The target is Immunity protein 8 from Cytophagales, or possibly one domain of it. Its site is a stretch of strands and adjoining loops, where acidic side chains lie among aromatic and aliphatic ones.

Target sequence: MLFSFTSPDIKVTIEAYFNDAGGLVVDGYDIGKSVEDYFGDSDYEYVLTVPQPEVAKLYTLFSLPLNERSALLRHLQSQFNTHHCYSDIKSFLEKNQVHYESFSWN

The starting design is a helical minibinder of 89 residues: SKNAILEEIYREARLISNRTARRAVWRILNVNGVTALSEEDLREVLPHLEDARRELEALERRGASLEELMEAVERFGAIVRRIRERAQQ

Predicted structure:
């Protein structure tokens, strides 16, 4: 869990985890009245995936032991834990030339 | 191209009307790492997703329970897992 927020008008959940191919996923889900008012649908889903070969760059960038997944996830949680964390991660990846795929719906 | 097929897959998933089923399908795609599949394997995933979406729509029109909807989602998930495991050999 990178960020979780709940109010009467919106629930935001942003998680980081590894997929079965060894890629790093940042998976966001916004639900509620505020989302419905803005998008016309109560759900907003967004995801980015750092493919397995690119994940190695993150261990180096964060000065972590290679392939220590729990260490990487804990580091992301410590550095990217606000409601901006999805966009902050995207900016970080782009700045450091780490490739990722992303999909979002509006 | 591979990217175009990925976009079609995520778009098809977004068209699922039931919130719980849509989220579960989204999680299946993300957890199985479909972005790592070859173009050939993605072209196999897409029609199965289209079939799952149509099945979910038909189930909702008949007033099926959430449990029945999730069973259809899990059948799709099993197909995706099989394709991924075959690709990894």
């Amino acid at each position: 869990m990178l960020f979780s927020f709940t109010s009467p008008d919106i629930k935001v959940t942003i998680e980081a985890y590894f997929n079965d191919a060894g890629g790093l996923v940042v998976d966001g889900y916004d639900i509620g009245k505020s989302v419905e008012d803005y998008f016309g649908d109560s759900d907003y889903e967004y995801v980015l995936t750092v493919p397995q070969p690119e994940v190695a760059k993150l261990y180096t960038l964060f000065s972590l032991p290679l392939n220590e997944r729990s260490a990487l996830l804990r580091h992301l949680q410590s550095q990217f834990n606000t409601h901006h964390c999805y966009s902050d991660i995207k900016s970080f990846l782009e700045k450091n030339q780490v490739h990722y795929e992303s999909f979002s719906w509006n | 191209s591979k990217n175009a097929i990925l976009e079609e897959i995520y778009r098809e998933a977004r068209l699922i009307s039931n919130r719980t089923a849509r989220r579960a399908v989204w999680r299946i795609l993300n957890v199985n790492g479909v972005t790592a599949l070859s173009e050939e394997d993605l072209r196999e995933v897409l029609p199965h997703l289209e079939d799952a979406r149509r099945e979910l729509e038909a189930l909702e029109r008949r007033g099926a329970s959430l449990e029945e909807l999730m069973e259809a989602v899990e059948r799709f998930g099993a197909i995706v897992r099989r394709i991924r495991e075959r690709a990894q050999q």

All structures and binding outcomes here are computational estimates, and none has been measured. Each variant is compared with the incumbent, the best design so far, and its swaps are kept only if it takes over.

## Position 10

What happens on changing binder Tyr10 to Phe?

The swap is predicted to impair binding. On helix 1, tyrosine rests against target Phe103 and Trp105, whereas phenylalanine meets only Phe103. Binder Asn30 also loses its hydrogen bond to target Asp27, so the hydroxyl may help seat the binder.

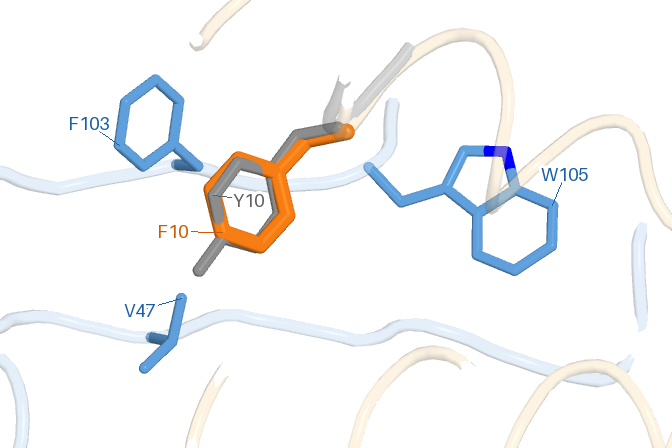
Tyr10 to Phe, with the old side chain gray, the new one orange, and target Val47, Phe103 and Trp105 blue. Here and below, any dashes link polar atoms that lie close in one sampled model; the text goes by what most predictions agree on, which may be fewer bonds.

## Positions 27 and 37

How do Arg27 to Lys and Leu37 to Phe fare?

They give a better predicted binder, which becomes the incumbent. On helix 2, lysine preserves arginine's salt bridges to target Glu15 and Asp27 and its contact with Tyr17. Loop position 37 makes no lasting contact either way, while binder Tyr10 gains target Val47. Neither swap can be credited alone.

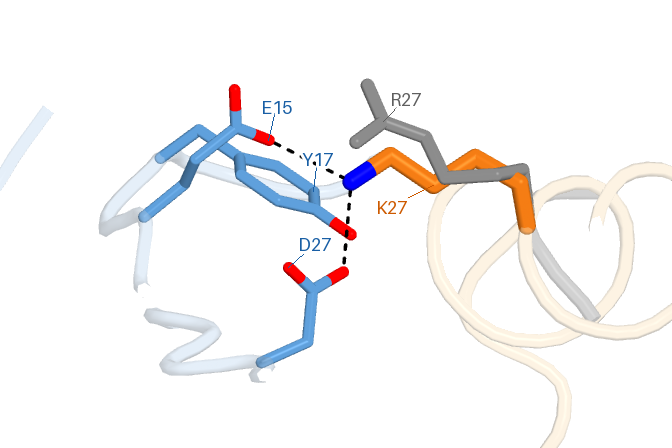
Arg27 to Lys beside target Glu15, Tyr17 and Asp27.

## Position 3

What does Asn3 to Arg do?

It is predicted to be advantageous and is kept. Asparagine on helix 1 hardly reaches target Glu101. The longer, positive arginine forms a salt bridge with it, hydrogen-bonds to the target's Ser102 backbone and lies against Phe103, which probably explains the gain.

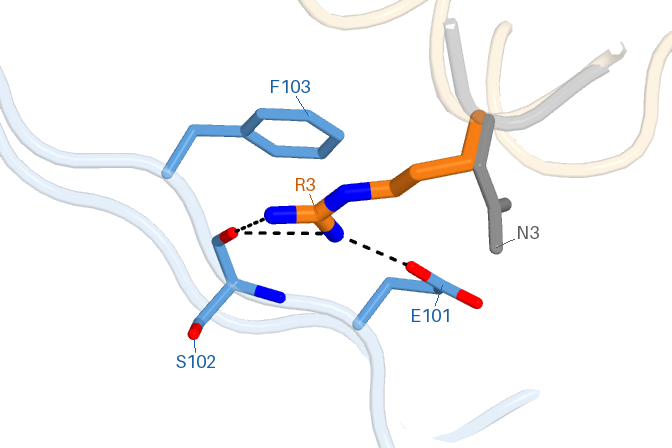
Asn3 to Arg with target Glu101, Ser102 and Phe103.

## Positions 26, 30 and 32

What about Trp26 to Arg, Asn30 to Met and Asn32 to Tyr?

This helix 2 variant is a poorer predicted binder. Tryptophan covers target Asp27, Gly28, Tyr29 and Glu45; arginine pairs with Glu45 and touches Trp105. Methionine retains target Val47 but loses asparagine's hydrogen bond to Asp27, and binder position 32 stays peripheral. The new salt bridge apparently cannot repay the losses.

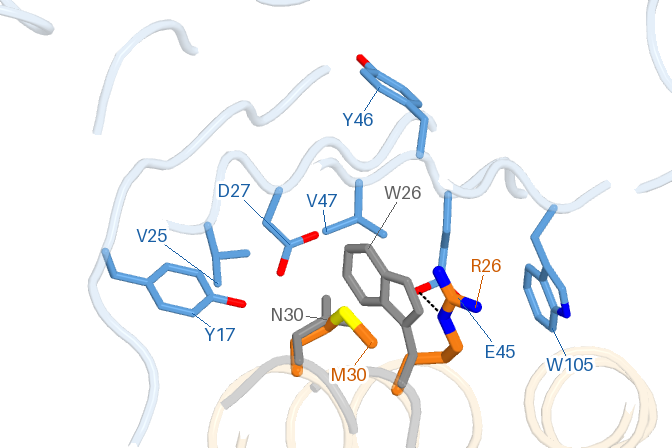
Trp26 to Arg and Asn30 to Met near target Asp27, Glu45, Val47 and Trp105.

## Position 3 again

How does Arg3 to Phe compare?

It is predicted to be very damaging. The ring still meets target Phe103 but cannot bond to Glu101 or the Ser102 backbone. This suggests that arginine's value lies largely in its charged, hydrogen-bonding tip.

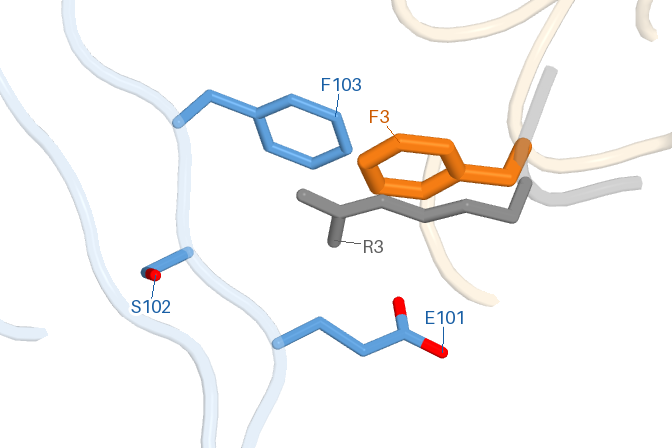
Arg3 to Phe beside target Glu101, Ser102 and Phe103.

## Positions 22, 30 and 32

What follows from Arg22 to His, Asn30 to Asp and Asn32 to Leu?

The variant is a far poorer predicted binder and cannot be placed reliably on the target. In the incumbent, Arg22 pairs with target Asp43 and Glu45, Asn30 bonds to target Asp27, and Asn32 grazes target Asp20. Removing positive charge and adding negative charge plausibly suits this acidic surface badly.

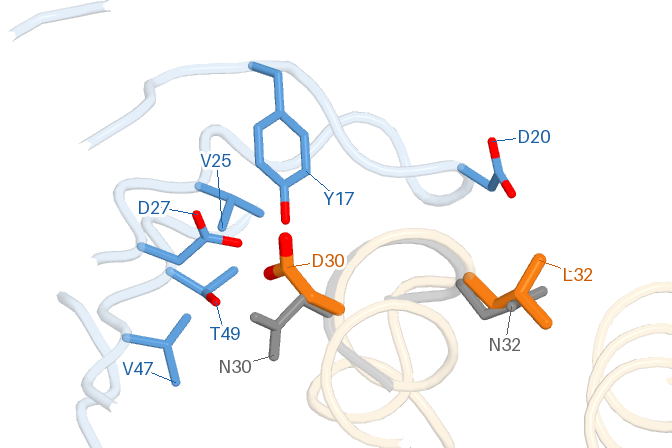
Asn30 to Asp and Asn32 to Leu, overlaid on the earlier pose, near target Asp20, Asp27 and Val47.

## Positions 27 and 35

Where do Lys27 to Arg and Thr35 to Val lead?

They are predicted to impair binding greatly. Arginine maintains the salt bridges to target Glu15 and Asp27. In the binder's loop, threonine skims target Thr49 and Phe103, while valine settles against Thr49 and Glu101. Binder Gln88 gains a hydrogen bond to target Asp20, and binder Tyr10 loses target Trp105. These contacts do not explain so large a drop.

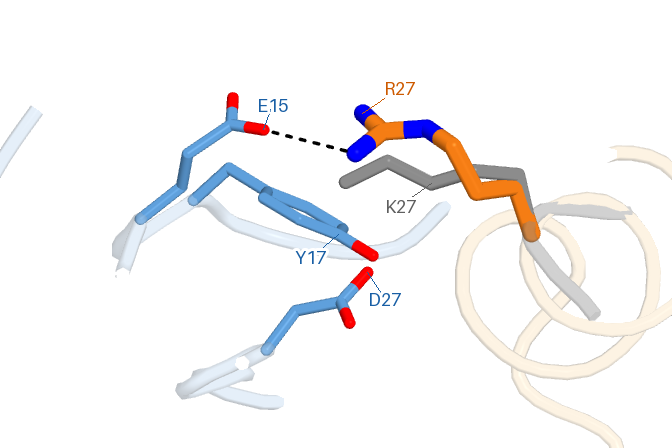
Lys27 to Arg with target Glu15, Tyr17 and Asp27.

## Positions 35 and 60

And Thr35 to Val with Glu60 to Gln?

This pair is predicted to be damaging. Valine again lies against target Thr49 and Glu101, while position 60 on helix 3 has no steady contact. Valine is a suspect, though it is never tested alone.

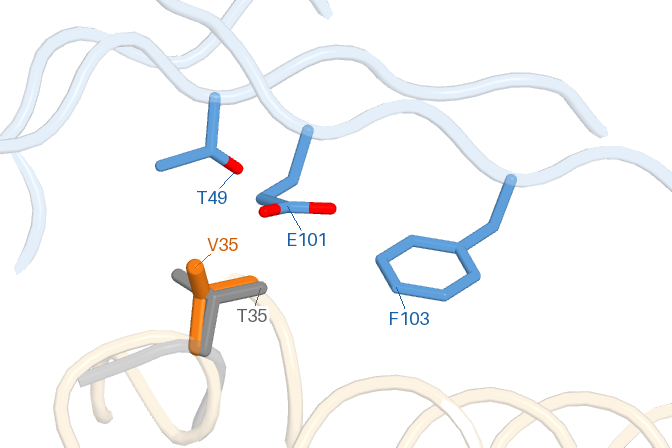
Thr35 to Val near target Thr49, Glu101 and Phe103.

## Positions 19 and 27

What comes of Arg19 to Leu and Lys27 to Asn?

The result is a much poorer predicted binder, with no dependable placement. On helix 2, the incumbent's Arg19 touches target Ile31, hydrogen-bonds to Ser42 and pairs with Asp43, while its Lys27 bridges target Glu15 and Asp27. Neutral replacements cannot form salt bridges, a likely cause.

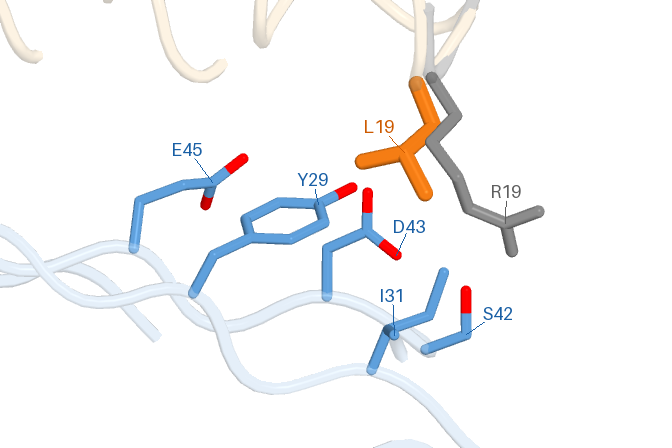
Arg19 to Leu, overlaid on the earlier pose, near target Ile31, Ser42 and Asp43.

## Positions 31 and 60

How does the design respond to Val31 to Ala and Glu60 to Gln?

The swaps are predicted to impair binding. Alanine on helix 2 keeps the backbone hydrogen bond to target Asp20 but loses valine's contact with Tyr17. With binder position 60 still out of contact, the lost nonpolar packing is the likelier reason.

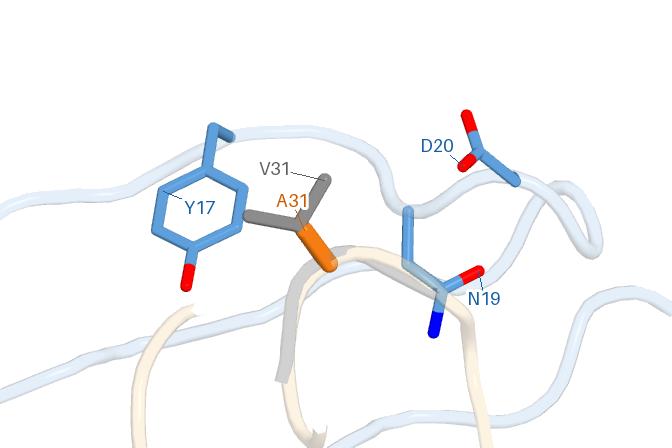
Val31 to Ala beside target Tyr17, Asn19 and Asp20.

## Positions 3 and 22

What if Arg3 to Phe accompanies Arg22 to Asn?

The combination is predicted to be severely damaging, and its bound arrangement is uncertain. The arginines it removes pair with target Glu101, Asp43 and Glu45. Phe3 alone is already costly, so the share due to Asn22 is unknown.

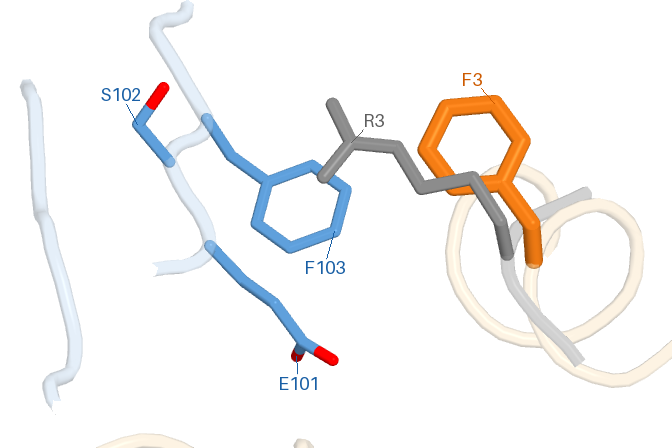
Arg3 to Phe with target Glu101, Ser102 and Phe103.

## Positions 26 and 84

What is the effect of Trp26 to Met and Arg84 to Tyr?

They make a poorer predicted binder. Of tryptophan's target contacts, methionine keeps only Glu45, and binder Asn30 loses its bond to target Asp27. On helix 4, tyrosine trades the salt bridge with target Asp20 for a backbone hydrogen bond and contact with Ala21. Either lost bulk or lost charge could matter.

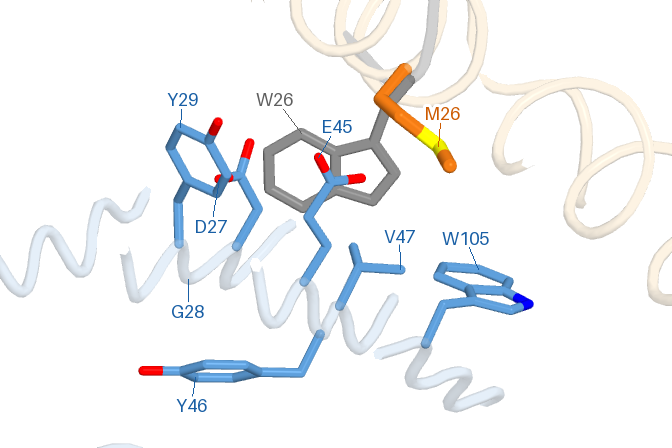
Trp26 to Met near target Asp27, Gly28, Tyr29 and Glu45.

## Positions 25, 27 and 32

How do Val25 to Thr, Lys27 to Arg and Asn32 to Thr turn out?

Together they are predicted to improve binding, and all pass into the incumbent. Arginine keeps the bridges to target Glu15 and Asp27 and adds contact with Tyr17. As before, binder position 25 makes no steady contact and 32 only brushes target Asp20. Binder Arg14 gains a salt bridge to target Asp43, while binder Tyr10 loses target Trp105. Since Lys27 to Arg also appears in a much poorer variant, the accompanying swaps seem to matter.

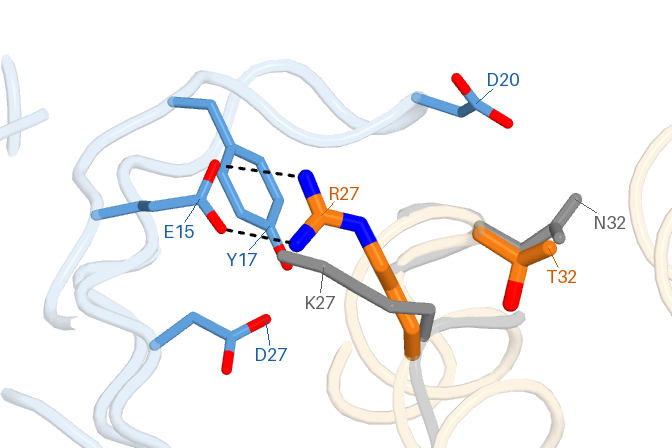
Lys27 to Arg and Asn32 to Thr with target Glu15, Tyr17, Asp20 and Asp27.

## Positions 6, 11 and 22

What do Leu6 to Lys, Arg11 to Glu and Arg22 to Gln bring?

They are predicted to impair binding sharply. Lysine retains target Phe103 and adds a salt bridge to Glu101, but glutamine gives up the bridge to target Asp43. Binder Glu11 only grazes target Trp105, and nearby binder Arg14 loses its bonds to target Asp41 and Asp43. Less positive charge around these aspartates may outweigh the gain.

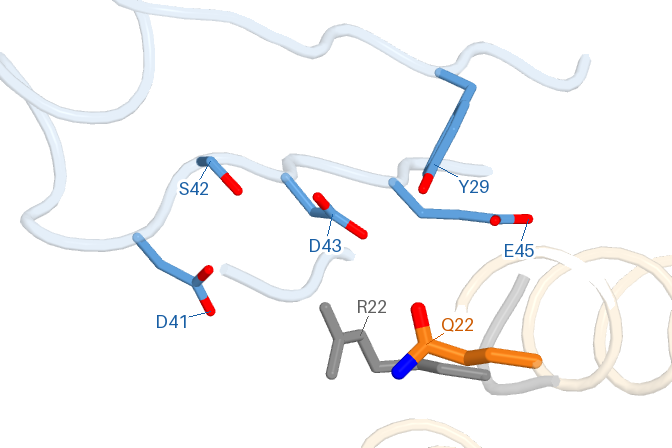
Arg22 to Gln near target Tyr29, Asp41, Asp43 and Glu45.

## Positions 26, 27 and 84

What about combining Trp26 to Arg, Arg27 to Asn and Arg84 to Tyr?

This is predicted to be damaging. Binder Arg26 pairs with target Glu45 but lacks tryptophan's contact with Val47. The short, neutral Asn27 loses the bridges to target Glu15 and Asp27, and the binder's Tyr84 leaves target Asp20 for Ala21. Any of these losses could contribute.

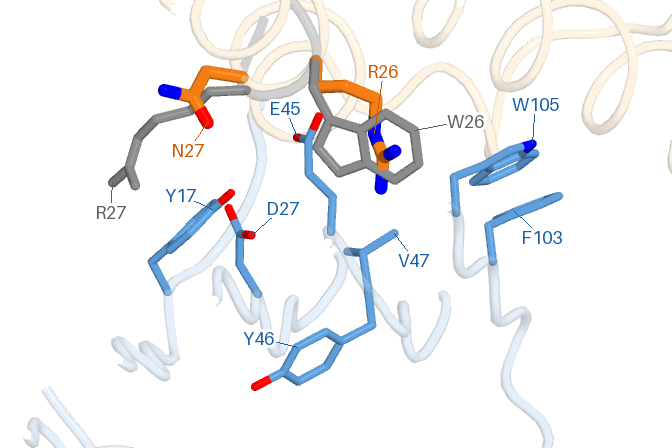
Trp26 to Arg and Arg27 to Asn beside target Tyr17, Asp27, Glu45 and Val47.

## Positions 14 and 27

How do Arg14 to Met and Arg27 to Gly perform?

The variant is a far poorer predicted binder. Methionine on helix 1 touches target Glu45 and Trp105 but cannot reproduce arginine's salt bridges to Asp41, Asp43 and Glu45. Glycine loses target Glu15, Tyr17 and Asp27 altogether and may also loosen the helix.

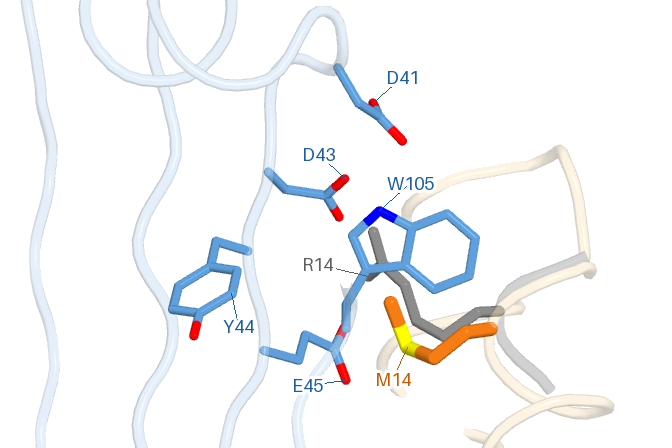
Arg14 to Met with target Asp41, Asp43, Glu45 and Trp105.

## Positions 19, 23 and 26

What happens with Arg19 to Phe, Arg23 to Tyr and Trp26 to Lys?

They are predicted to be highly damaging. Both new rings meet target Tyr29, but the arginines' bonds to target Ser42, Asp27 and Glu45 disappear. Lysine pairs with target Asp27 while losing Val47. Aromatic contact seems a weak substitute for this polar network.

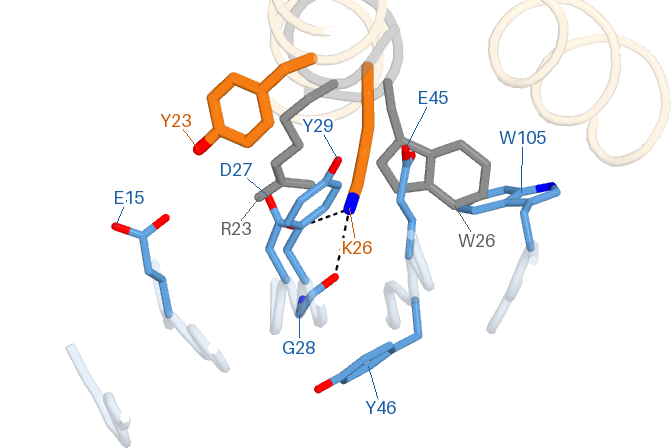
Trp26 to Lys and Arg23 to Tyr near target Asp27, Tyr29 and Glu45.

## Positions 19 and 36

Where do Arg19 to Met and Ala36 to Trp leave the design?

It is a much poorer predicted binder. In the loop, where alanine scarcely reaches target Ala21, tryptophan spreads over Thr49, Pro51 and Glu101. Methionine keeps target Ile31 but loses Ser42 and Asp43, and binder Arg27 loses its bridge to target Asp27. The added surface apparently fails to compensate.

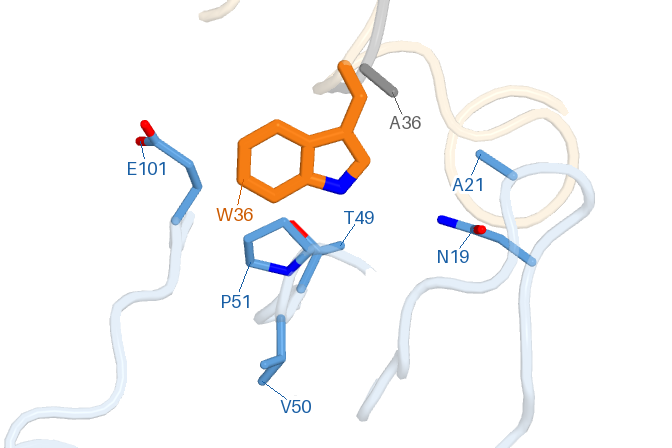
Ala36 to Trp beside target Ala21, Thr49, Pro51 and Glu101.

## The resulting design

Which design comes out best?

It is the incumbent carrying Asn3 to Arg, Val25 to Thr, Asn32 to Thr and Leu37 to Phe, with position 27 back at arginine. It is a far better predicted binder than the start, and its interface is modelled with confidence.

Final sequence: SKRAILEEIYREARLISNRTARRATWRILNVTGVTAFSEEDLREVLPHLEDARRELEALERRGASLEELMEAVERFGAIVRRIRERAQQ

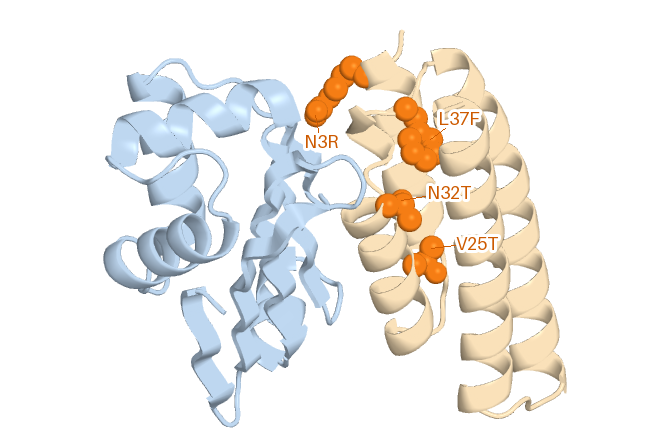
The final complex, with the target pale blue, the binder pale orange and side chains that differ from the start as orange spheres.

What does this target want from a binder?

The predictions favor long, positive side chains facing its acids. The clearest case is binder Arg3, tested alone, which reaches target Glu101. Combined swaps support keeping binder Arg14, Arg19, Arg22 and Arg23 around target Asp27, Asp41, Asp43 and Glu45, with arginine or lysine at binder position 27 for target Glu15 and Asp27. They more tentatively support binder Arg84 at target Asp20.

Among these charges, the predictions favor aromatic Tyr10 and Trp26 on the binder, a hydrogen-bonding Asn30, and nonpolar Val31 against target Tyr17. They disfavor neutralizing the interface arginines, replacing Trp26 with a flexible chain, or removing the Tyr10 hydroxyl. Extra hydrophobic contact at binder positions 35 and 36 brings no predicted benefit in the combinations tried.